Student: The target is a STAS/SEC14 domain-containing protein from Planctomycetota: MASLSGFRPLNVEQLLEAVEQLSPTERQAFQLRLVARQGENDGSSPDEETLIRAALARLPDAAERRLRRLIARSEQGRLTPKELTDYQSLAREAQRIDAARAEALADLARRRRQSVRAVKAAIEHEGRADDA

The starting nanobody, numbered sequentially along its chain, is: QVKLEESGGGLVQAGGSLRLSCAASERPFFIPQMAWFRQAPGAEREFVAVIFWFGGSTYYADSVKGRFTISRDNAKVTVYLQMNNLKREDTAVYFCAVGYVGRNLGLSDDADYWGQGTQVTVSS

Computed backbone of the complex, before any changes:
């Protein structure tokens, strides 16, 4: 009964309620970690390639350019109400991507027994090899 | 351009507490990531804590977990750092930092804007 899982059993409904109390960013982080644990057991993972892809994730270039323009306009006090709505929506999506990338980098660092800095540098260098 | 104003630094005895504040100039708006870093004399700047605007997720450096708490006040567009059980090793200039999309302030110091810093000195 008591085990390395470390807590009292919860039924599925209780777990769903707990997950719904998480922020969107925390929910994405939870989902990433859950998938990583399942991948270790499925034999189809090492998802190292999948984690590397997530660790390199960024907004598409066009979306990043649009968001940078909206940030600049916001700082100048020039956002229209529609632009403010667009900014908030795009920033929320970007936060989800940023959080998932951070979780993937942390997971890769743990697996490789390296610092996050070392893993990030190695992955970014490999991802840019064709540009050099 | 976002301006960041830190406050709350000072001299405190070991075991004591301080609360730092960092207010962003633009109201009302949101900044996806706000973070605290610190730099002791002769050392590299190091990460302390970050809070994400949507949903309030937080991350901490191992050296401060359980002692420091980052939080925010949406109405004031202000992020706080509550520092409890302070140690001499916590002596540093503390900097507020913000990051827009694409930054990972919990993993790097590549921020979009920095404050000027506030000194925290922990004496025995």
């Amino acid at each position: 009964m008591a085990s390395l899982s470390g807590f009292r059993p919860l039924n599925v409904e209780q777990l769903l309620e707990a997950v719904e109390q998480l922020s969107p960013t925390e929910r994405q982080a939870f989902q990433l970690r859950l998938v990583a644990r399942q991948g270790e057991n499925d034999g189809s993972s090492p998802d190292e390639e999948t984690l590397i892809r997530a660790a390199l994730a960024r907004l598409p270039d066009a979306a990043e350019r649009r968001l940078r323009r909206l940030i600049a306009r916001s700082e100048q006090g020039r956002l229209t109400p529609k632009e403010l709505t667009d900014y908030q929506s795009l920033a929320r999506e970007a936060q989800r991507i940023d959080a998932a990338r951070a979780e993937a980098l942390a997971d890769l660092a743990r697996r490789r027994r390296q610092s996050v800095r070392a893993v990030k540098a190695a992955i970014e260098h490999e991802g840019r090899a064709d540009d050099a | 351009q976002v301006k960041l104003e830190e406050s709350g630094g000072g001299l405190v005895q070991a075991g004591g507490s301080l609360r730092l504040s960092c207010a962003a100039s633009e109201r009302p708006f949101f900044i996806p990531q706000m973070a605290w870093f610190r730099q002791a004399p002769g050392a590299e700047r190091e990460f302390v804590a970050v809070i994400f605007w949507f949903g309030g997720s937080t991350y901490y450096a191992d050296s401060v977990k359980g002692r420091f708490t980052i939080s925010r006040d949406n109405a004031k567009v202000t992020v706080y750092l509550q520092m409890n059980n302070l140690k001499r090793e916590d002596t540093a200039v503390y900097f507020c930092a913000v990051g827009y999309v694409g930054r990972n302030l919990g993993l790097s110091d590549d921020a979009d804007y920095w404050g000027q810093g506030t000194q925290v000195t922990v004496s025995s």

Tutor: All structures and binding effects here are model predictions, so experiments might show something different.

Student: What happens with G to D at position 55, in CDR2?

Tutor: G55 has no lasting contact with the target. The change is expected to hurt, and the complex can no longer be placed reliably. Contacts don't explain this, though the loop may need glycine's flexibility.

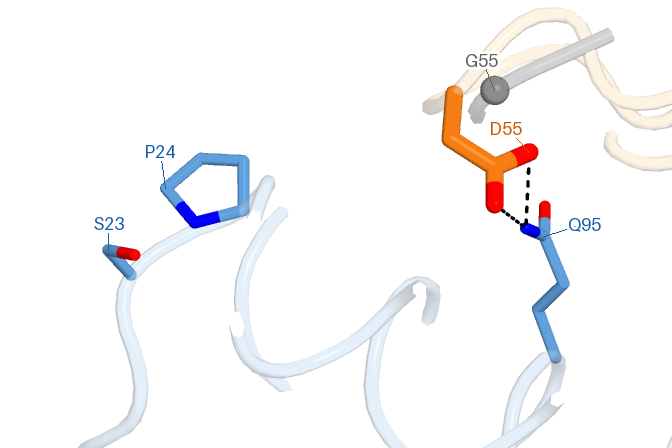
G to D at position 55 near target S23, P24 and Q95, with the old side chain gray, the new one orange and the target's residues blue. These views use one predicted model apiece and draw its polar contacts as dashes; the description keeps to bonds found in a majority of the models.

Student: And Y to W at position 100, in CDR3?

Tutor: Y100 rests against target I71 and hydrogen-bonds to E75. This design comes out behind in the prediction, with an uncertain binding position. Tryptophan is bulkier and lacks the hydroxyl, and either difference could matter.

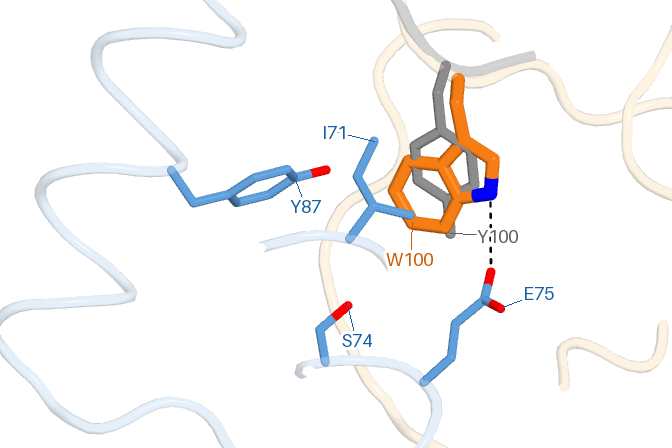
Y to W at position 100, beside target I71, S74, E75 and Y87.

Student: What about V to P at position 101?

Tutor: V101 touches target L59, L67 and A94. Proline is expected to help, making this the incumbent. It meets target L67, A91 and A94, while binder V2 leaves target E75. Its ring probably stiffens CDR3 while suiting this nonpolar patch.

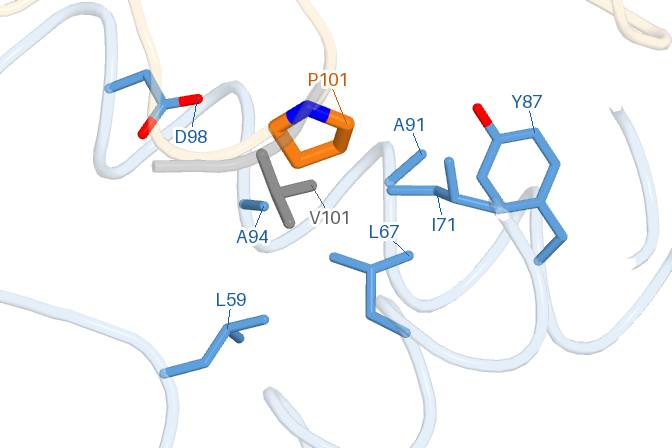
V to P at position 101, with target L67, A91, A94 and their neighbors.

Student: Then P to T at position 101?

Tutor: From proline's fit against target L67, A91 and A94, the design falls behind in the prediction. Threonine touches only L67, and binder G102 loses its backbone hydrogen bond to target D98. A more flexible, polar residue seems to seat the loop less well, so proline stays.

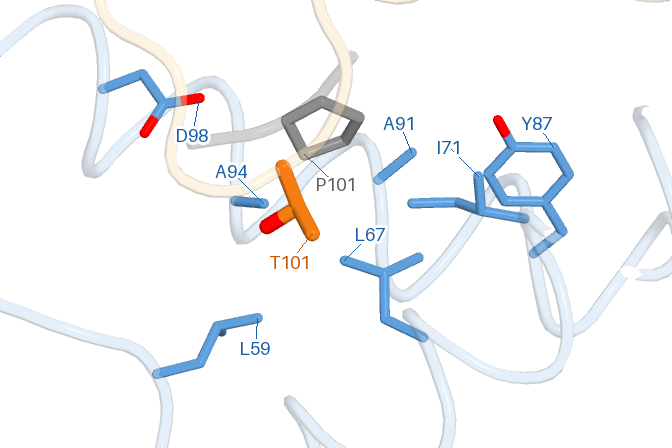
P to T at position 101, near target L67, A91, A94 and D98.

Student: How does W to N at position 53 fare?

Tutor: W53, in CDR2, hydrogen-bonds through its backbone to target Q95. Replacing it is expected to hurt. Asparagine only grazes Q95, binder F30 loses its hydrogen bond to target Y87, and binder R103 approaches the like-charged target R68. The large ring may support the surrounding loops.

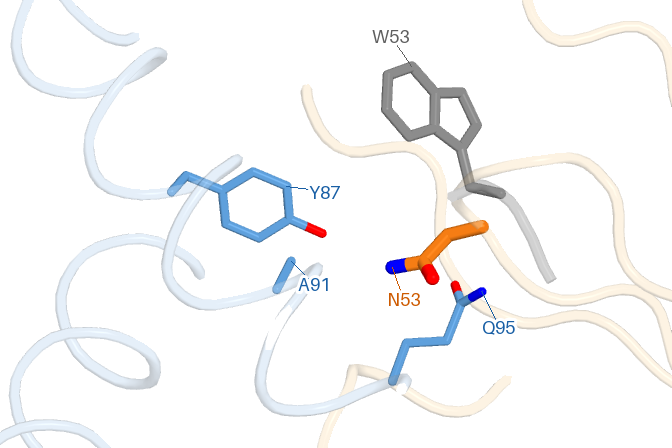
W to N at position 53, with target Y87, A91 and Q95.

Student: What of P to L at position 28, in CDR1?

Tutor: P28 makes no consistent target contact. The prediction is essentially level, so the incumbent stands. Leucine finds no partner either, which probably explains it.

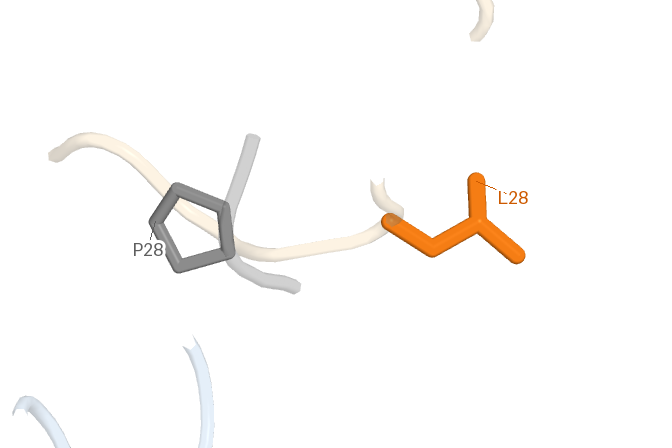
P to L at position 28, with the old binder overlaid on the new pose and no target residue near enough to draw.

Student: Suppose F to Y at position 52 comes with L to F at position 107?

Tutor: Beforehand, F52 touches target Q95, and L107 touches target A102. The pair comes out ahead in the prediction, and both are kept. Y52 adds target A99, and F107 adds target A106. Larger side chains may cover these small alanines better, but neither change can be credited alone.

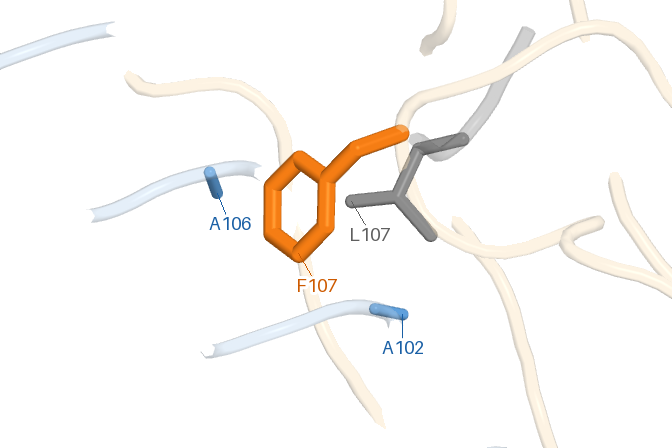
L to F at position 107, beside target A102 and A106.

Student: And G to L at position 106?

Tutor: G106 just brushes target A102. Leucine is expected to help and joins the incumbent. It lies against target A102 and L105, plausibly covering exposed nonpolar surface. Binder F107 now reaches target R117 and K120, and binder Y52 trades target Q95 for D98, though some contacts with target Q88 go.

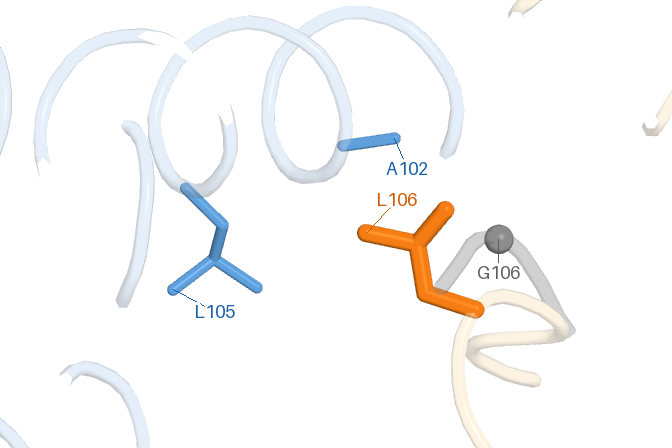
G to L at position 106 near target A102 and L105, with the old binder overlaid on the new pose.

Student: What does Y to R at position 59 do?

Tutor: Y59, in CDR2, leans on target A106. The predicted result is about even, so tyrosine stays. Arginine touches target E103 instead, perhaps exchanging one modest contact for another.

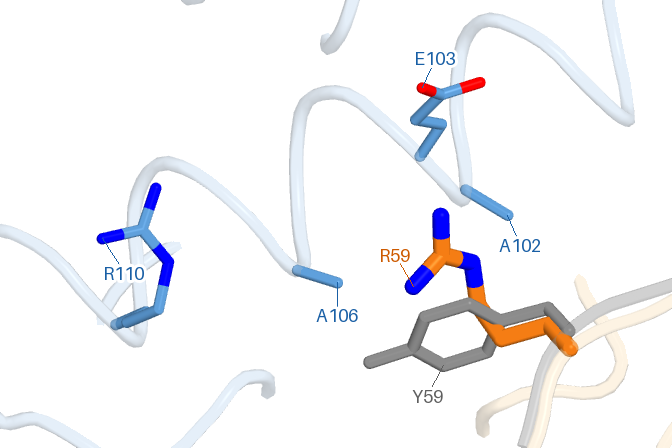
Y to R at position 59, among target A102, E103, A106 and R110.

Student: How about P to D at position 101?

Tutor: In the incumbent, P101 sits against target A91. This design comes out far behind in the prediction. Aspartate touches target L67 instead. Burying a negative charge in a nonpolar patch near target D98 is likely costly, as is giving up proline's rigidity.

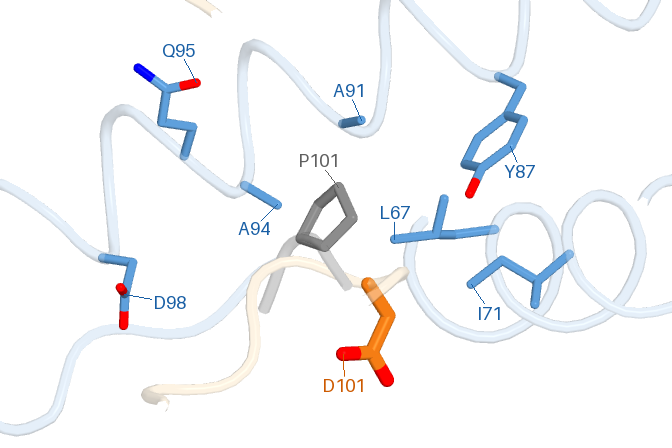
P to D at position 101, with target L67, A91, A94, D98 and their neighbors.

Student: And P to F at position 32?

Tutor: P32, in CDR1, only skims target Q95. No real effect is expected, and proline remains. Phenylalanine skims it too, so the extra bulk apparently goes unused.

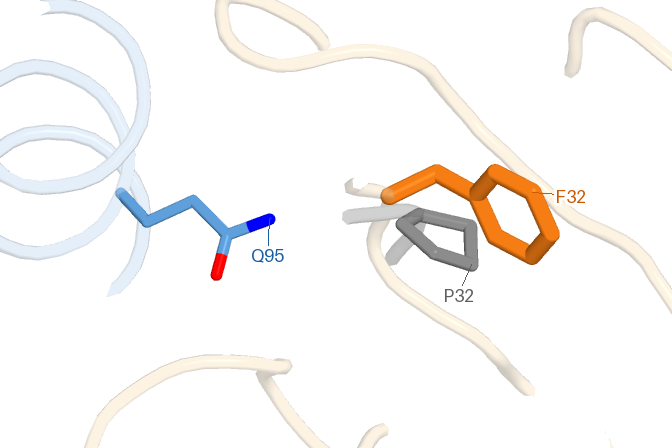
P to F at position 32, near target Q95.

Student: What about its neighbor, I to W at position 31?

Tutor: I31 contacts target Q88 and A91, and its backbone hydrogen-bonds to Q95. Tryptophan comes out ahead in the prediction and is carried forward. It keeps all that and adds target L84 and Y87, suggesting room for a broad ring. Binder R27 also gains a salt bridge to target E75, and binder F30 reaches target L79.

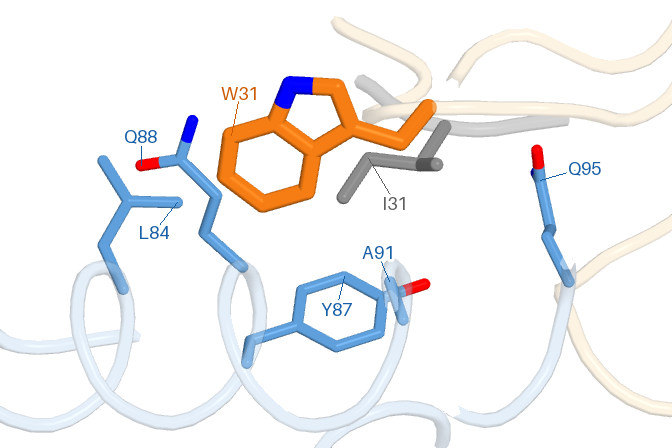
I to W at position 31, against target L84, Y87, Q88, A91 and Q95.

Student: How does Y to R at position 100 turn out?

Tutor: Y100 lies against target I71 and E75, hydrogen-bonding to the latter. Arginine is expected to hurt. It forms a salt bridge with E75, but leaves I71, and binder R27 loses its own bridge to E75. The design seems to swap one charge pair for another while sacrificing the ring's fit.

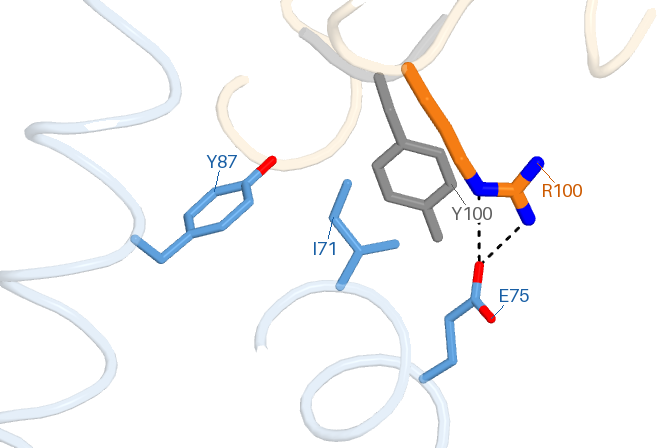
Y to R at position 100, beside target I71, E75 and Y87.

Student: What if we go back, with F to L at position 107?

Tutor: F107 covers target L105, V116, R117 and K120. The two designs are roughly tied in the prediction, so phenylalanine stays. Leucine holds all but L105, and binder L106 picks up target V116. An aromatic ring therefore looks optional here.

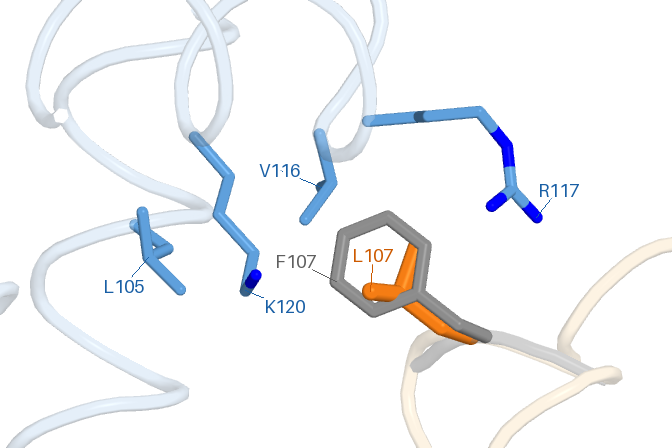
F to L at position 107, with target L105, V116, R117 and K120.

Student: And Y to L at position 100 together with N to A at position 104?

Tutor: Y100 engages target I71 and E75, while N104 lightly touches target R101, A102 and L105. The combination is expected to hurt a great deal. L100 keeps I71 but loses E75, and A104 makes only faint contacts. Binder R27's salt bridge also goes, as does binder Y59's hydrogen bond to target R110. Losing E75 may contribute, but N104 could also shape the loop, and their effects can't be separated.

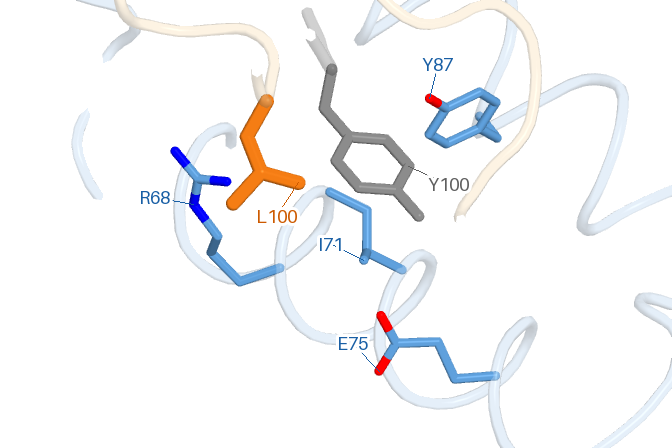
Y to L at position 100, near target R68, I71, E75 and Y87.

Student: What about P to R at position 32 with Y to L at position 100?

Tutor: P32 is just within reach of target Q95, and Y100 holds target I71 and E75. The prediction puts this pair behind the incumbent. R32 forms a salt bridge with E75, but L100 scarcely meets the target, and binder F30 loses target L79, L84 and Y87. The bridge apparently cannot offset those losses, though neither change is isolated.

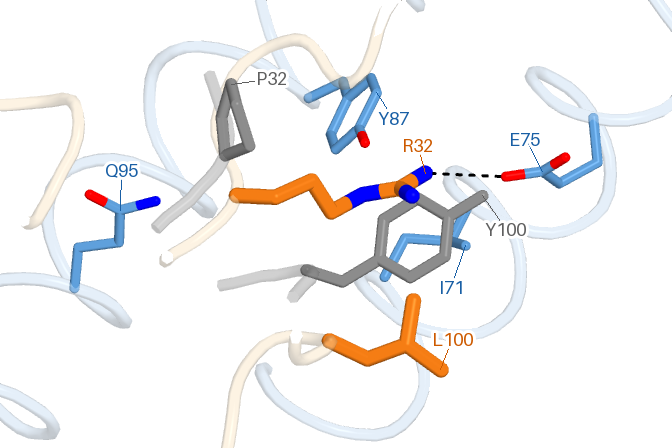
P to R at position 32 and Y to L at position 100, with target I71, E75, Y87 and Q95.

Student: And F to S at position 107?

Tutor: F107 spans target L105, V116, R117 and K120. Serine is expected to hurt, and it keeps no stable contact. Since leucine is tolerated, the site probably needs nonpolar bulk against V116 and the long stems of the charged residues.

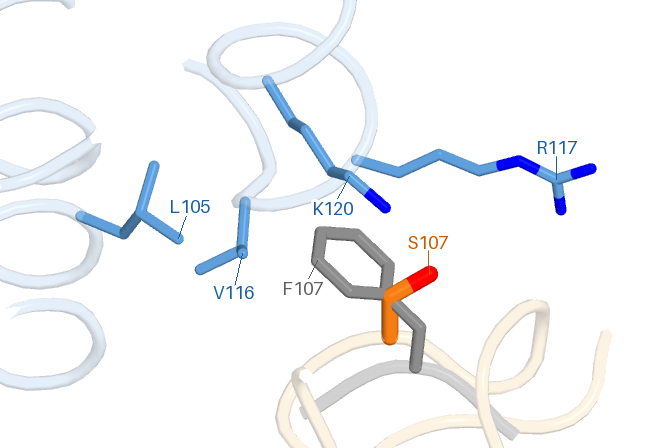
F to S at position 107, facing target L105, V116, R117 and K120.

Student: What about R to K at position 103?

Tutor: Binder R103 hydrogen-bonds through its backbone to target R101. The predicted outcome is much the same, so arginine remains. Lysine only brushes target D98 and R101, and the contacts don't explain why losing that bond costs so little.

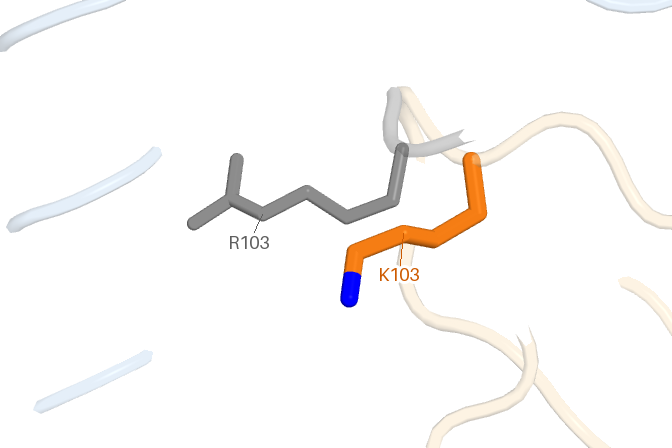
R to K at position 103, with no target residue close enough to show.

Student: Which design is best overall?

Tutor: The incumbent combines I to W at position 31, F to Y at position 52, V to P at position 101, G to L at position 106 and L to F at position 107. It comes out far ahead of the start in the prediction, with a confidently modelled interface: QVKLEESGGGLVQAGGSLRLSCAASERPFFWPQMAWFRQAPGAEREFVAVIYWFGGSTYYADSVKGRFTISRDNAKVTVYLQMNNLKREDTAVYFCAVGYPGRNLLFSDDADYWGQGTQVTVSS

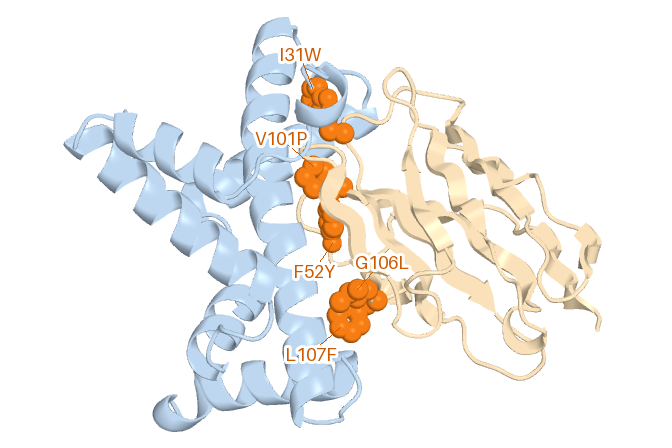
The whole final complex, with the target pale blue, the binder pale orange and side chains that differ from the start as orange spheres.

Student: So what does this target want from a binder?

Tutor: The predictions favor broad nonpolar coverage of its helices, edged by polar bonds. Aromatic binder residues F30, W31 and F54 cover the target from L79 to Q95, and the backbones of W31, W53 and F54 hydrogen-bond to Q95. In CDR3, they favor tyrosine at 100 for target I71 and E75, and compact proline at 101, beside G102's backbone bonds to target D98 and R101. Leucine suits 106, and phenylalanine or leucine suits 107. Binder R27, D62 and D109 add salt bridges to target E75, R110 and R117, respectively.

The predictions disfavor polar residues at binder 101, especially aspartate, along with asparagine at 53, aspartate at 55 and serine at 107. Every design that replaces Y100 falls behind in the prediction, even when it brings a new salt bridge.